The target is a nuclear transport factor 2 family protein from Streptomyces.

Target sequence: MLLSGTALGFPSESKTAGVGVVPAATGAPSAPSPSPDTEGAAQTPEEQRNSAAVREAFQRWEGGGSFYDILTDDAVWTITGSSPIAGTYTSRQQFLDEAIEPLSERLSVFVKPTVRGLWVDGDTVFAQWDGHGVAKDGQPYDNTYSWILHMKDGRVTSAVAFFESSVVTDLWERVPGSN

Starting minibinder: MLSPEDKKAMKKMFLYAVKNGENESALDFIKLFVEYRRENPGDPGSEEFSEFLRELLIILVEFNIIPEEEMEEILKQ

Structure prediction before any mutation:
């Protein structure tokens, strides 16, 4: 039951360099990136750390690792909507076992994120991102996500996630799990 | 269910995104709320969700991203 290890990420699809801004003082950075922008107000140092931690987690995910390593062990994750995985999960392990694993077992190519924007307000980070994978029936899995992430000490302690519930419900109907 | 604190933070983020020209991200967020309502027509708290959605849509109207008539059409769904 403790299958938190989807850590064997799908290596062949993870070589894409992160599209995030690399604030390199190294001379000649040239990564194309969408530019989510919080320019309306100066970020505090805490806000800068929070957004950087989340951006690094997405970059690890894009490189074949797990985003969810940023969660505390007792993190609370709420999936809104009406999909088969909607609900509140009260630990990282429960979330991985009861939401992520059932989703991943229906996919032949695991979800890869494309970040559209990150915004921060104090300890709260908002992420808008698109996910692409391939279901075991060969059809694409494409979804759009909005995450609200609550931070403490560089980790996520709780989250609320929105995505298109019908896309996940359709996946469940097309590709049965182990039931 | 979103807490009142989360709704306040989301509205602030939404306004921030719109004020800074991040309209695609703001519209994608609205899309997710509209889909949620469409999929959960009898959900407890559905009316509270509709009021929150109205607050976000008003911001789009005030910034001329959508006309008021489109806001009312979305809310009727």
């Amino acid at each position: 039951m403790l299958l938190s290890g989807t850590a064997l990420g799908f290596p062949s699809e993870s070589k894409t360099a992160g599209v995030g801004v690399v604030p390199a003082a190294t001379g000649a950075p040239s990564a194309p990136s969408p530019s989510p922008d919080t320019e309306g107000a100066a970020q505090t140092p805490e806000e800068q750390r929070n957004s950087a931690a989340v951006r690094e987690a997405f970059q690890r995910w894009e490189g074949g690792g797990s985003f969810y390593d940023i969660l505390t062990d007792d993190a609370v994750w709420t999936i809104t909507g009406s999909s088969p995985i909607a609900g509140t999960y009260t630990s990282r392990q429960q979330f991985l076992d009861e939401a992520i694993e059932p989703l991943s077992e229906r996919l032949s190519v695991f979800v890869k994120p494309t970040v559209r924007g990150l915004w921060v307000d104090g300890d709260t980070v908002f992420a808008q991102w698109d996910g692409h994978g391939v279901a075991k029936d060969g059809q694409p899995y494409d979804n759009t996500y909005s995450w609200i992430l609550h931070m403490k000490d560089g980790r996520v302690t709780s989250a609320v996630a929105f995505f298109e519930s019908s896309v996940v419900t359709d996946l469940w109907e097309r590709v049965p799990g182990s039931n | 269910m979103l807490s009142p604190e989360d709704k306040k933070a989301m509205k602030k983020m939404f306004l921030y995104a719109v004020k800074n020209g991040e309209n695609e991200s703001a519209l994608d967020f609205i899309k997710l709320f509209v889909e949620y309502r469409r999929e959960n027509p009898g959900d407890p708290g559905s009316e509270e969700f509709s009021e929150f959605l109205r607050e976000l849509l008003i911001i789009l109207v005030e910034f001329n991203i959508i006309p008021e008539e489109e806001m009312e059409e979305i809310l009727k769904q």

All structures and binding effects here are model predictions, not experimental findings.

## Candidate 1

The binder's methionine 13 goes to serine and glutamate 24 to leucine. Met13 rests against target Trp119 and Phe126, while Glu24 grazes target Arg116.

Modeling suggests much looser binding, so the starting design remains the baseline. No reliable pose emerges. Serine is probably too small and polar for that aromatic surface, though Leu24 may share the blame.

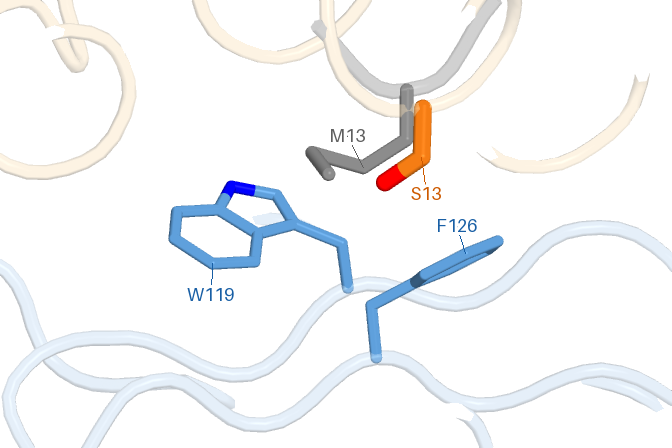
Methionine 13 to serine near target Trp119 and Phe126, with the old side chain gray, the new one orange and target residues blue. Dashes in these pictures mark polar contacts in a single prediction; only those that persist from model to model count as bonds in the text.

## Candidate 2

Lysine 12 goes to arginine, methionine 13 to isoleucine and aspartate 28 to isoleucine. Lys12 forms a salt bridge with target Asp121, Met13 covers target Trp119 and Phe126, and Asp28 brushes target Gln128.

Predicted binding is stronger, and this becomes the baseline. In a shifted pose, Arg12 retains the salt bridge, Ile13 adds target Val120 and Asp121 to its contacts, and Ile28 lies against target Arg116 and Gln128. Broader packing plausibly helps, but no single substitution can take the credit.

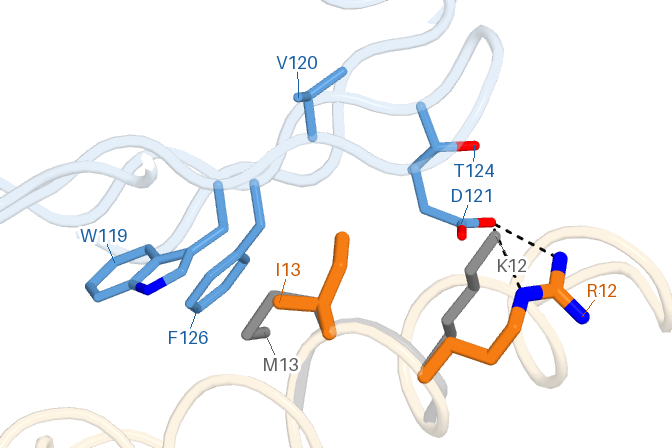
Methionine 13 to isoleucine and lysine 12 to arginine near target Trp119, Asp121 and Phe126, with the old binder overlaid on the new pose.

## Candidate 3

Alanine 9 goes to glutamine, tyrosine 36 to lysine and asparagine 40 to aspartate. Ala9 sits against target Asp121 and Thr124, and Tyr36 against target Gly81. Asn40 has no lasting target contact.

Predicted affinity drops sharply, and the baseline stays. The model cannot place the binder confidently. Crowding at position 9 and loss of the tyrosine ring are both possible causes.

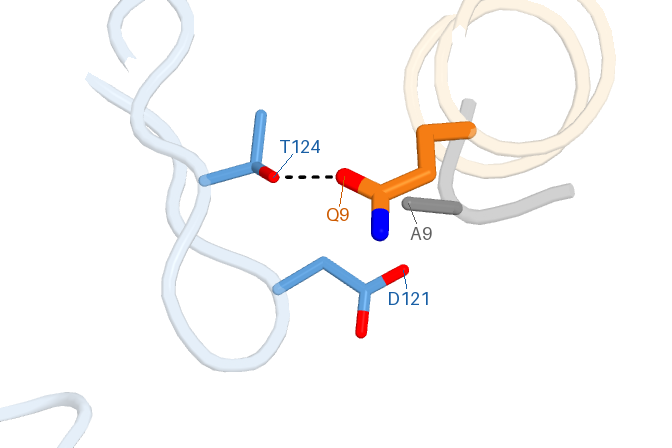
Alanine 9 to glutamine beside target Asp121 and Thr124.

## Candidate 4

Glutamate 24 goes to lysine. In the baseline, Glu24 pairs with target Arg116 in a salt bridge.

Binding is expected to decrease, so the substitution is dropped. The pose moves, and Lys24 finds no stable partner. The likely cost is trading an attractive charge pair for a positive group near an arginine.

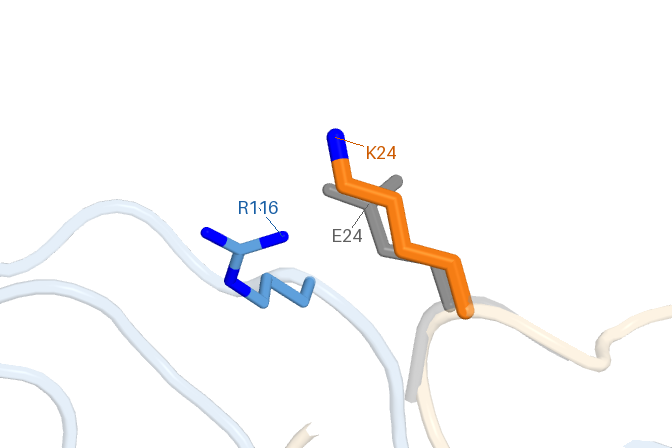
Glutamate 24 to lysine near target Arg116, with the old binder overlaid on the new pose.

## Candidate 5

Isoleucine 13 goes to alanine and leucine 32 to methionine. Ile13 spans target Trp119, Val120, Asp121 and Phe126, while Leu32 touches target Phe162 and Phe163.

The modeled complex suggests looser binding, and neither substitution is kept. Ala13 reaches only Phe126. Met32 gives up Phe163 but keeps Phe162 and adds target Thr144, Tyr145 and Ser146. Lost bulk at position 13 would fit the serine result, although neither was tested alone.

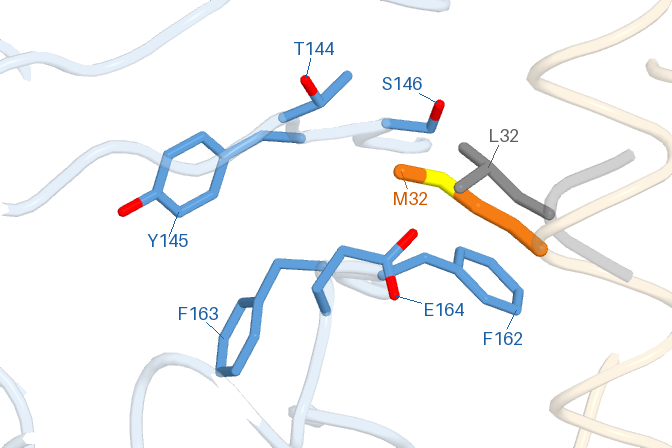
Leucine 32 to methionine beside target Thr144 to Ser146 and Phe162 to Glu164.

## Candidate 6

Alanine 9 goes to leucine and phenylalanine 29 to tyrosine. Ala9 contacts target Asp121 and Thr124, and Phe29 nestles against target Phe126, Ser146 and Phe162.

Computed binding is far weaker, leaving the baseline in place. There is no dependable pose. Both larger residues tried at position 9 accompany steep losses, which hints at limited room, but burying the Tyr29 hydroxyl could also be costly.

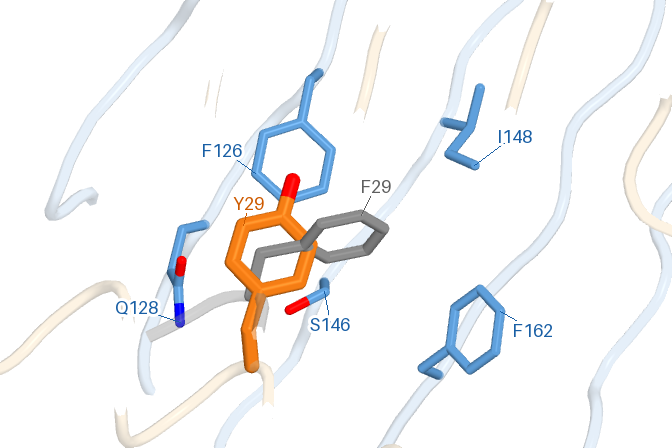
Phenylalanine 29 to tyrosine near target Phe126, Ser146 and Phe162.

## Candidate 7

Leucine 27 goes to methionine and phenylalanine 49 to leucine. Leu27 has no consistent target contact, and Phe49 only skims target Thr80 and Phe162.

Predicted affinity goes down, and the pair is discarded. Neither new residue engages the target, yet the pose shifts and the binder's Met1, Ala9 and Met10 each lose a contact. The local contacts do not explain this, though altered packing within the binder might.

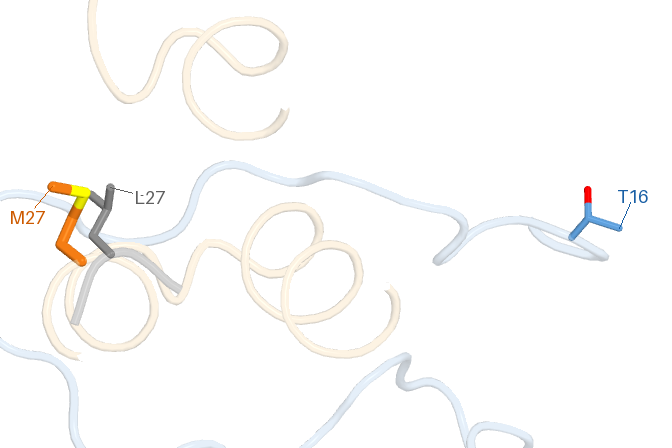
Leucine 27 to methionine, shown with target Thr16.

## Candidate 8

The binder's leucine 2 goes to isoleucine. It occupies a loop and leans on target Ile148 and Val160.

Binding is expected to stay about level, so the baseline is unchanged. Ile2 holds both contacts and adds target Phe162. This hydrophobic patch apparently accepts either isomer.

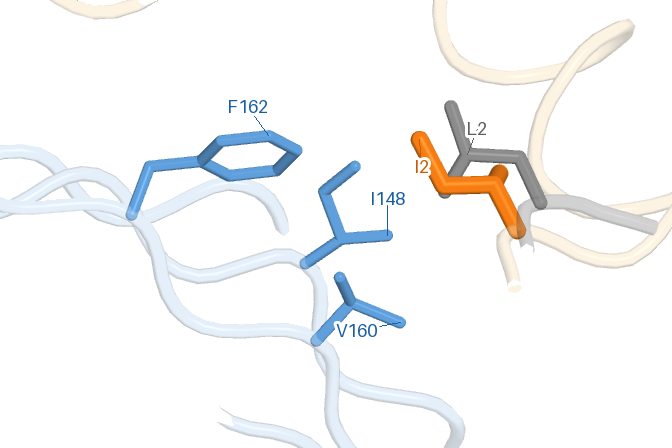
Leucine 2 to isoleucine against target Ile148, Val160 and Phe162.

## Candidate 9

The binder's leucine 2 goes to tyrosine and lysine 31 to leucine. Leu2 touches target Ile148 and Val160, whereas Lys31 has no steady partner.

The model points to much looser binding, and both substitutions are set aside. No convincing pose is found. Tyrosine may be too bulky for a site that takes leucine or isoleucine, but this candidate alone cannot separate the two changes.

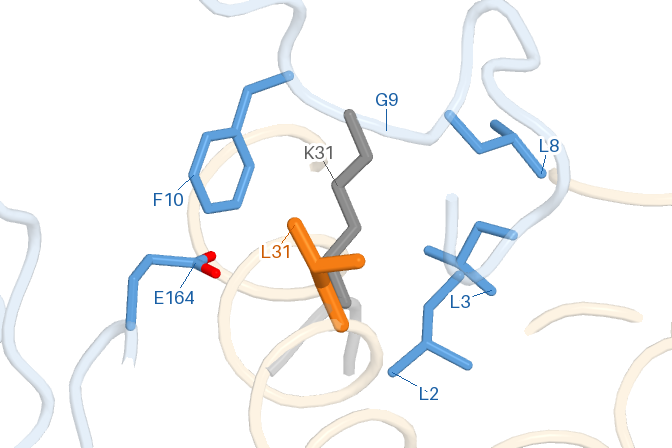
Lysine 31 to leucine, shown with target Leu8, Gly9, Phe10 and Glu164.

## Candidate 10

Glutamate 24 goes to arginine, glutamate 35 to arginine and phenylalanine 49 to methionine. Glu24 bridges to target Arg116, Glu35 has no persistent contact, and Phe49 lightly touches target Thr80 and Phe162.

Predicted binding is far weaker, so the baseline holds. The pose is too uncertain to read. Charge reversal at position 24 probably contributes, as with lysine, and the other substitutions may deepen the loss.

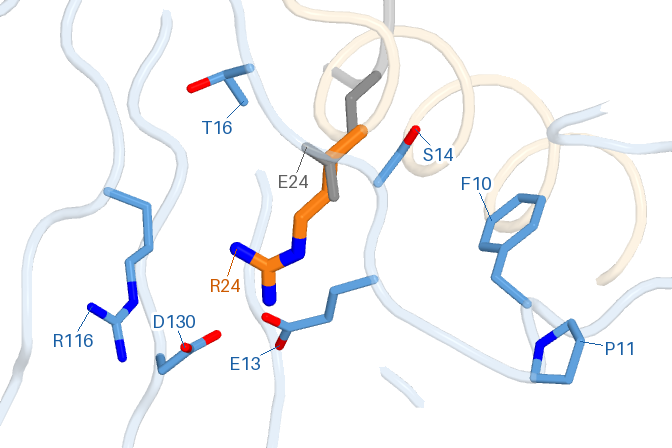
Glutamate 24 to arginine, shown with target Phe10, Arg116 and Asp130.

## Candidate 11

Arginine 12 goes to glutamate. Arg12 lies against target Asp121 and forms a salt bridge with it.

Computed affinity falls steeply, and Arg12 stays. No trustworthy pose remains. Since this substitution comes alone, it makes a good case for positive charge here: lysine and arginine both pair with Asp121, whereas glutamate should repel it.

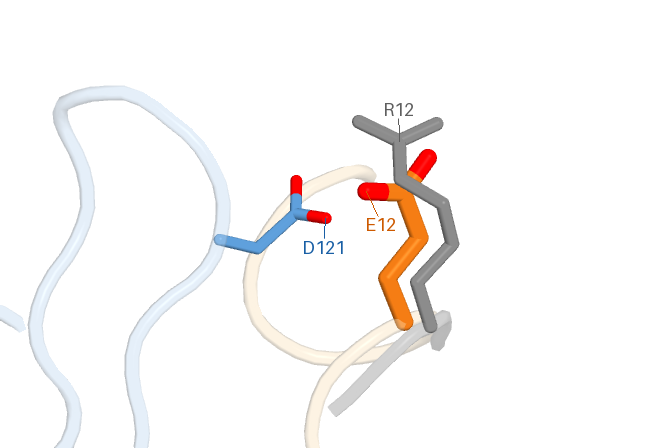
Arginine 12 to glutamate beside target Asp121, with the variant overlaid on the earlier design's pose.

## Candidate 12

Arginine 12 goes to tyrosine, isoleucine 28 to serine and leucine 32 to asparagine. On the target, Arg12 pairs with Asp121, Ile28 contacts Arg116 and Gln128, and Leu32 contacts Phe162 and Phe163.

Binding is expected to decrease greatly, and nothing carries forward. The model settles on no clear pose. Removing a salt bridge while shrinking two packing residues offers several explanations, none of them isolated.

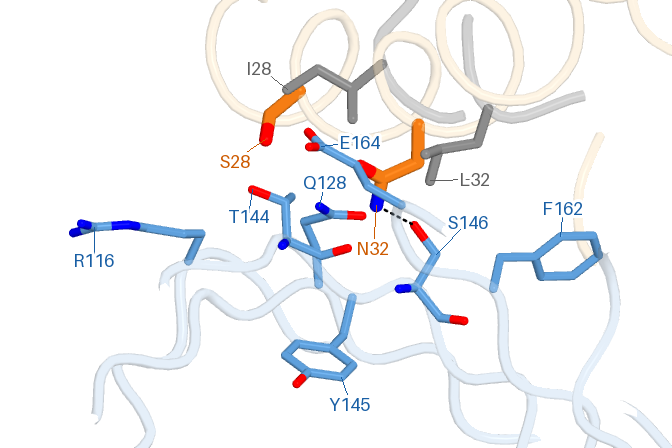
Leucine 32 to asparagine and isoleucine 28 to serine near target Arg116, Gln128, Ser146 and Phe162.

## Candidate 13

Lysine 31 goes to leucine, this time alone. Lys31 makes no regular target contact in the baseline.

The modeled complex suggests essentially unchanged binding, so the baseline keeps Lys31. Leu31 just reaches target Phe10. The binder's Leu27 also picks up that residue, while Ile28 loses target Gln128. The tolerance here points to Tyr2 as the likelier problem in candidate 9.

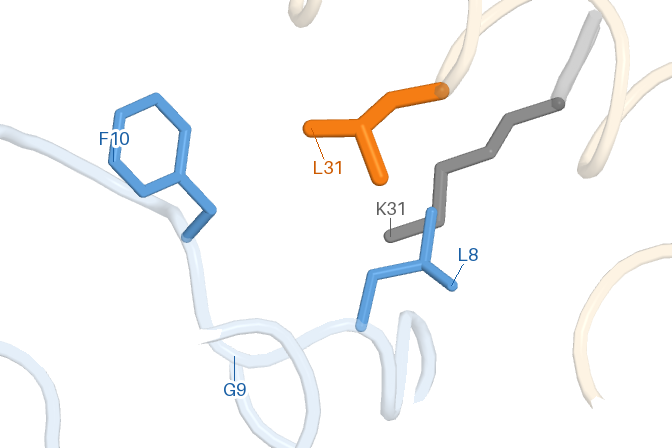
Lysine 31 to leucine near target Leu8, Gly9 and Phe10.

## Candidate 14

Leucine 32 goes to histidine and glutamate 70 to glutamine. Leu32 rests on target Phe162 and Phe163, and Glu70 has no stable target contact.

Predicted binding is much stronger, and this is the new baseline. His32 retains both phenylalanines and extends across target Thr144, Tyr145 and Ser146. It also hydrogen bonds to the Thr144 backbone, Ser146 and target Glu164. Gln70 still has no partner.

Histidine is the likely driver, though it is not tested alone. Its ring can both pack and hydrogen bond in this partly polar site, whereas methionine mainly offers packing and asparagine has less surface to pack with.

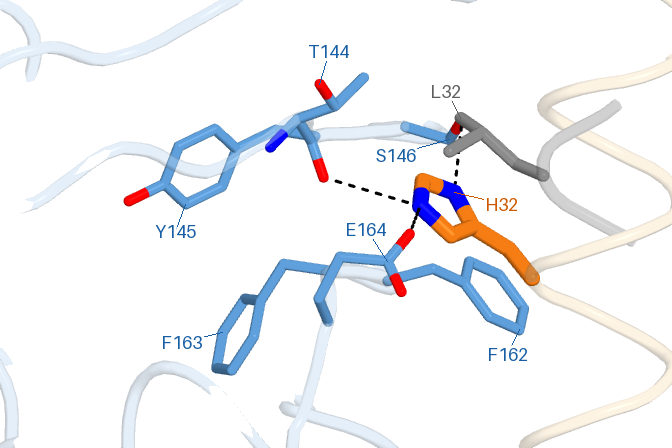
Leucine 32 to histidine among target Thr144, Tyr145, Ser146, Phe162 and Glu164.

## Candidate 15

Glutamate 22 goes to aspartate. From a binder loop, Glu22 forms a salt bridge with target Lys15 and lies against target Trp119.

Predicted affinity goes up, and the substitution joins the baseline. Asp22 loses the salt bridge and only grazes Trp119, so its own contacts do not explain the gain. The shorter side chain may let the binder reseat, since Ala9 now meets target Phe126 and Phe29 meets Trp119, although other contacts disappear.

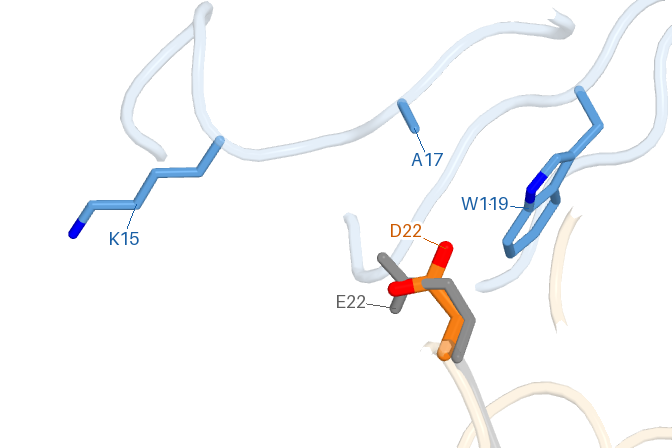
Glutamate 22 to aspartate near target Lys15 and Trp119.

## The overall best design

Candidate 15 carries Arg12, Ile13, Asp22, Ile28, His32 and Gln70. It has a confidently modeled interface and far stronger predicted binding than the starting design.

Final sequence: MLSPEDKKAMKRIFLYAVKNGDNESALIFIKHFVEYRRENPGDPGSEEFSEFLRELLIILVEFNIIPEEQMEEILKQ

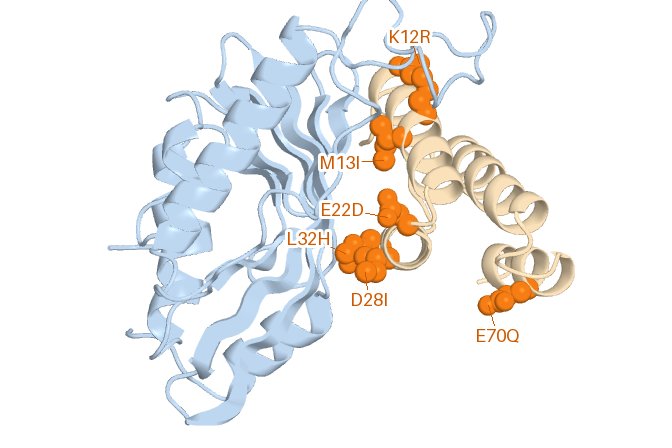
The final complex, with the target pale blue, the binder pale orange and side chains that differ from the start as orange spheres.

## What this target wants

The predictions favor a binder whose first two helices cover the target's strands with hydrophobic side chains. Binder Ile13 and Phe29 lie at the center, with Met10, Tyr16 and Phe33 helping to cover target Trp119, Phe126 and Phe162. Ile28 packs against target Arg116 and Gln128, and leucine or isoleucine suits binder position 2.

Around that core, the models favor a positive residue at 12 for target Asp121 and an acidic one at 24 for target Arg116. They also favor histidine at 32, packing and hydrogen bonding around target Ser146, and aspartate over glutamate at 22.

The clearest thing to avoid is charge reversal at 12 or 24. With less certainty, because these substitutions come in combinations, the predictions also disfavor small residues at 13, larger ones at 9, and tyrosine at 2 or 29.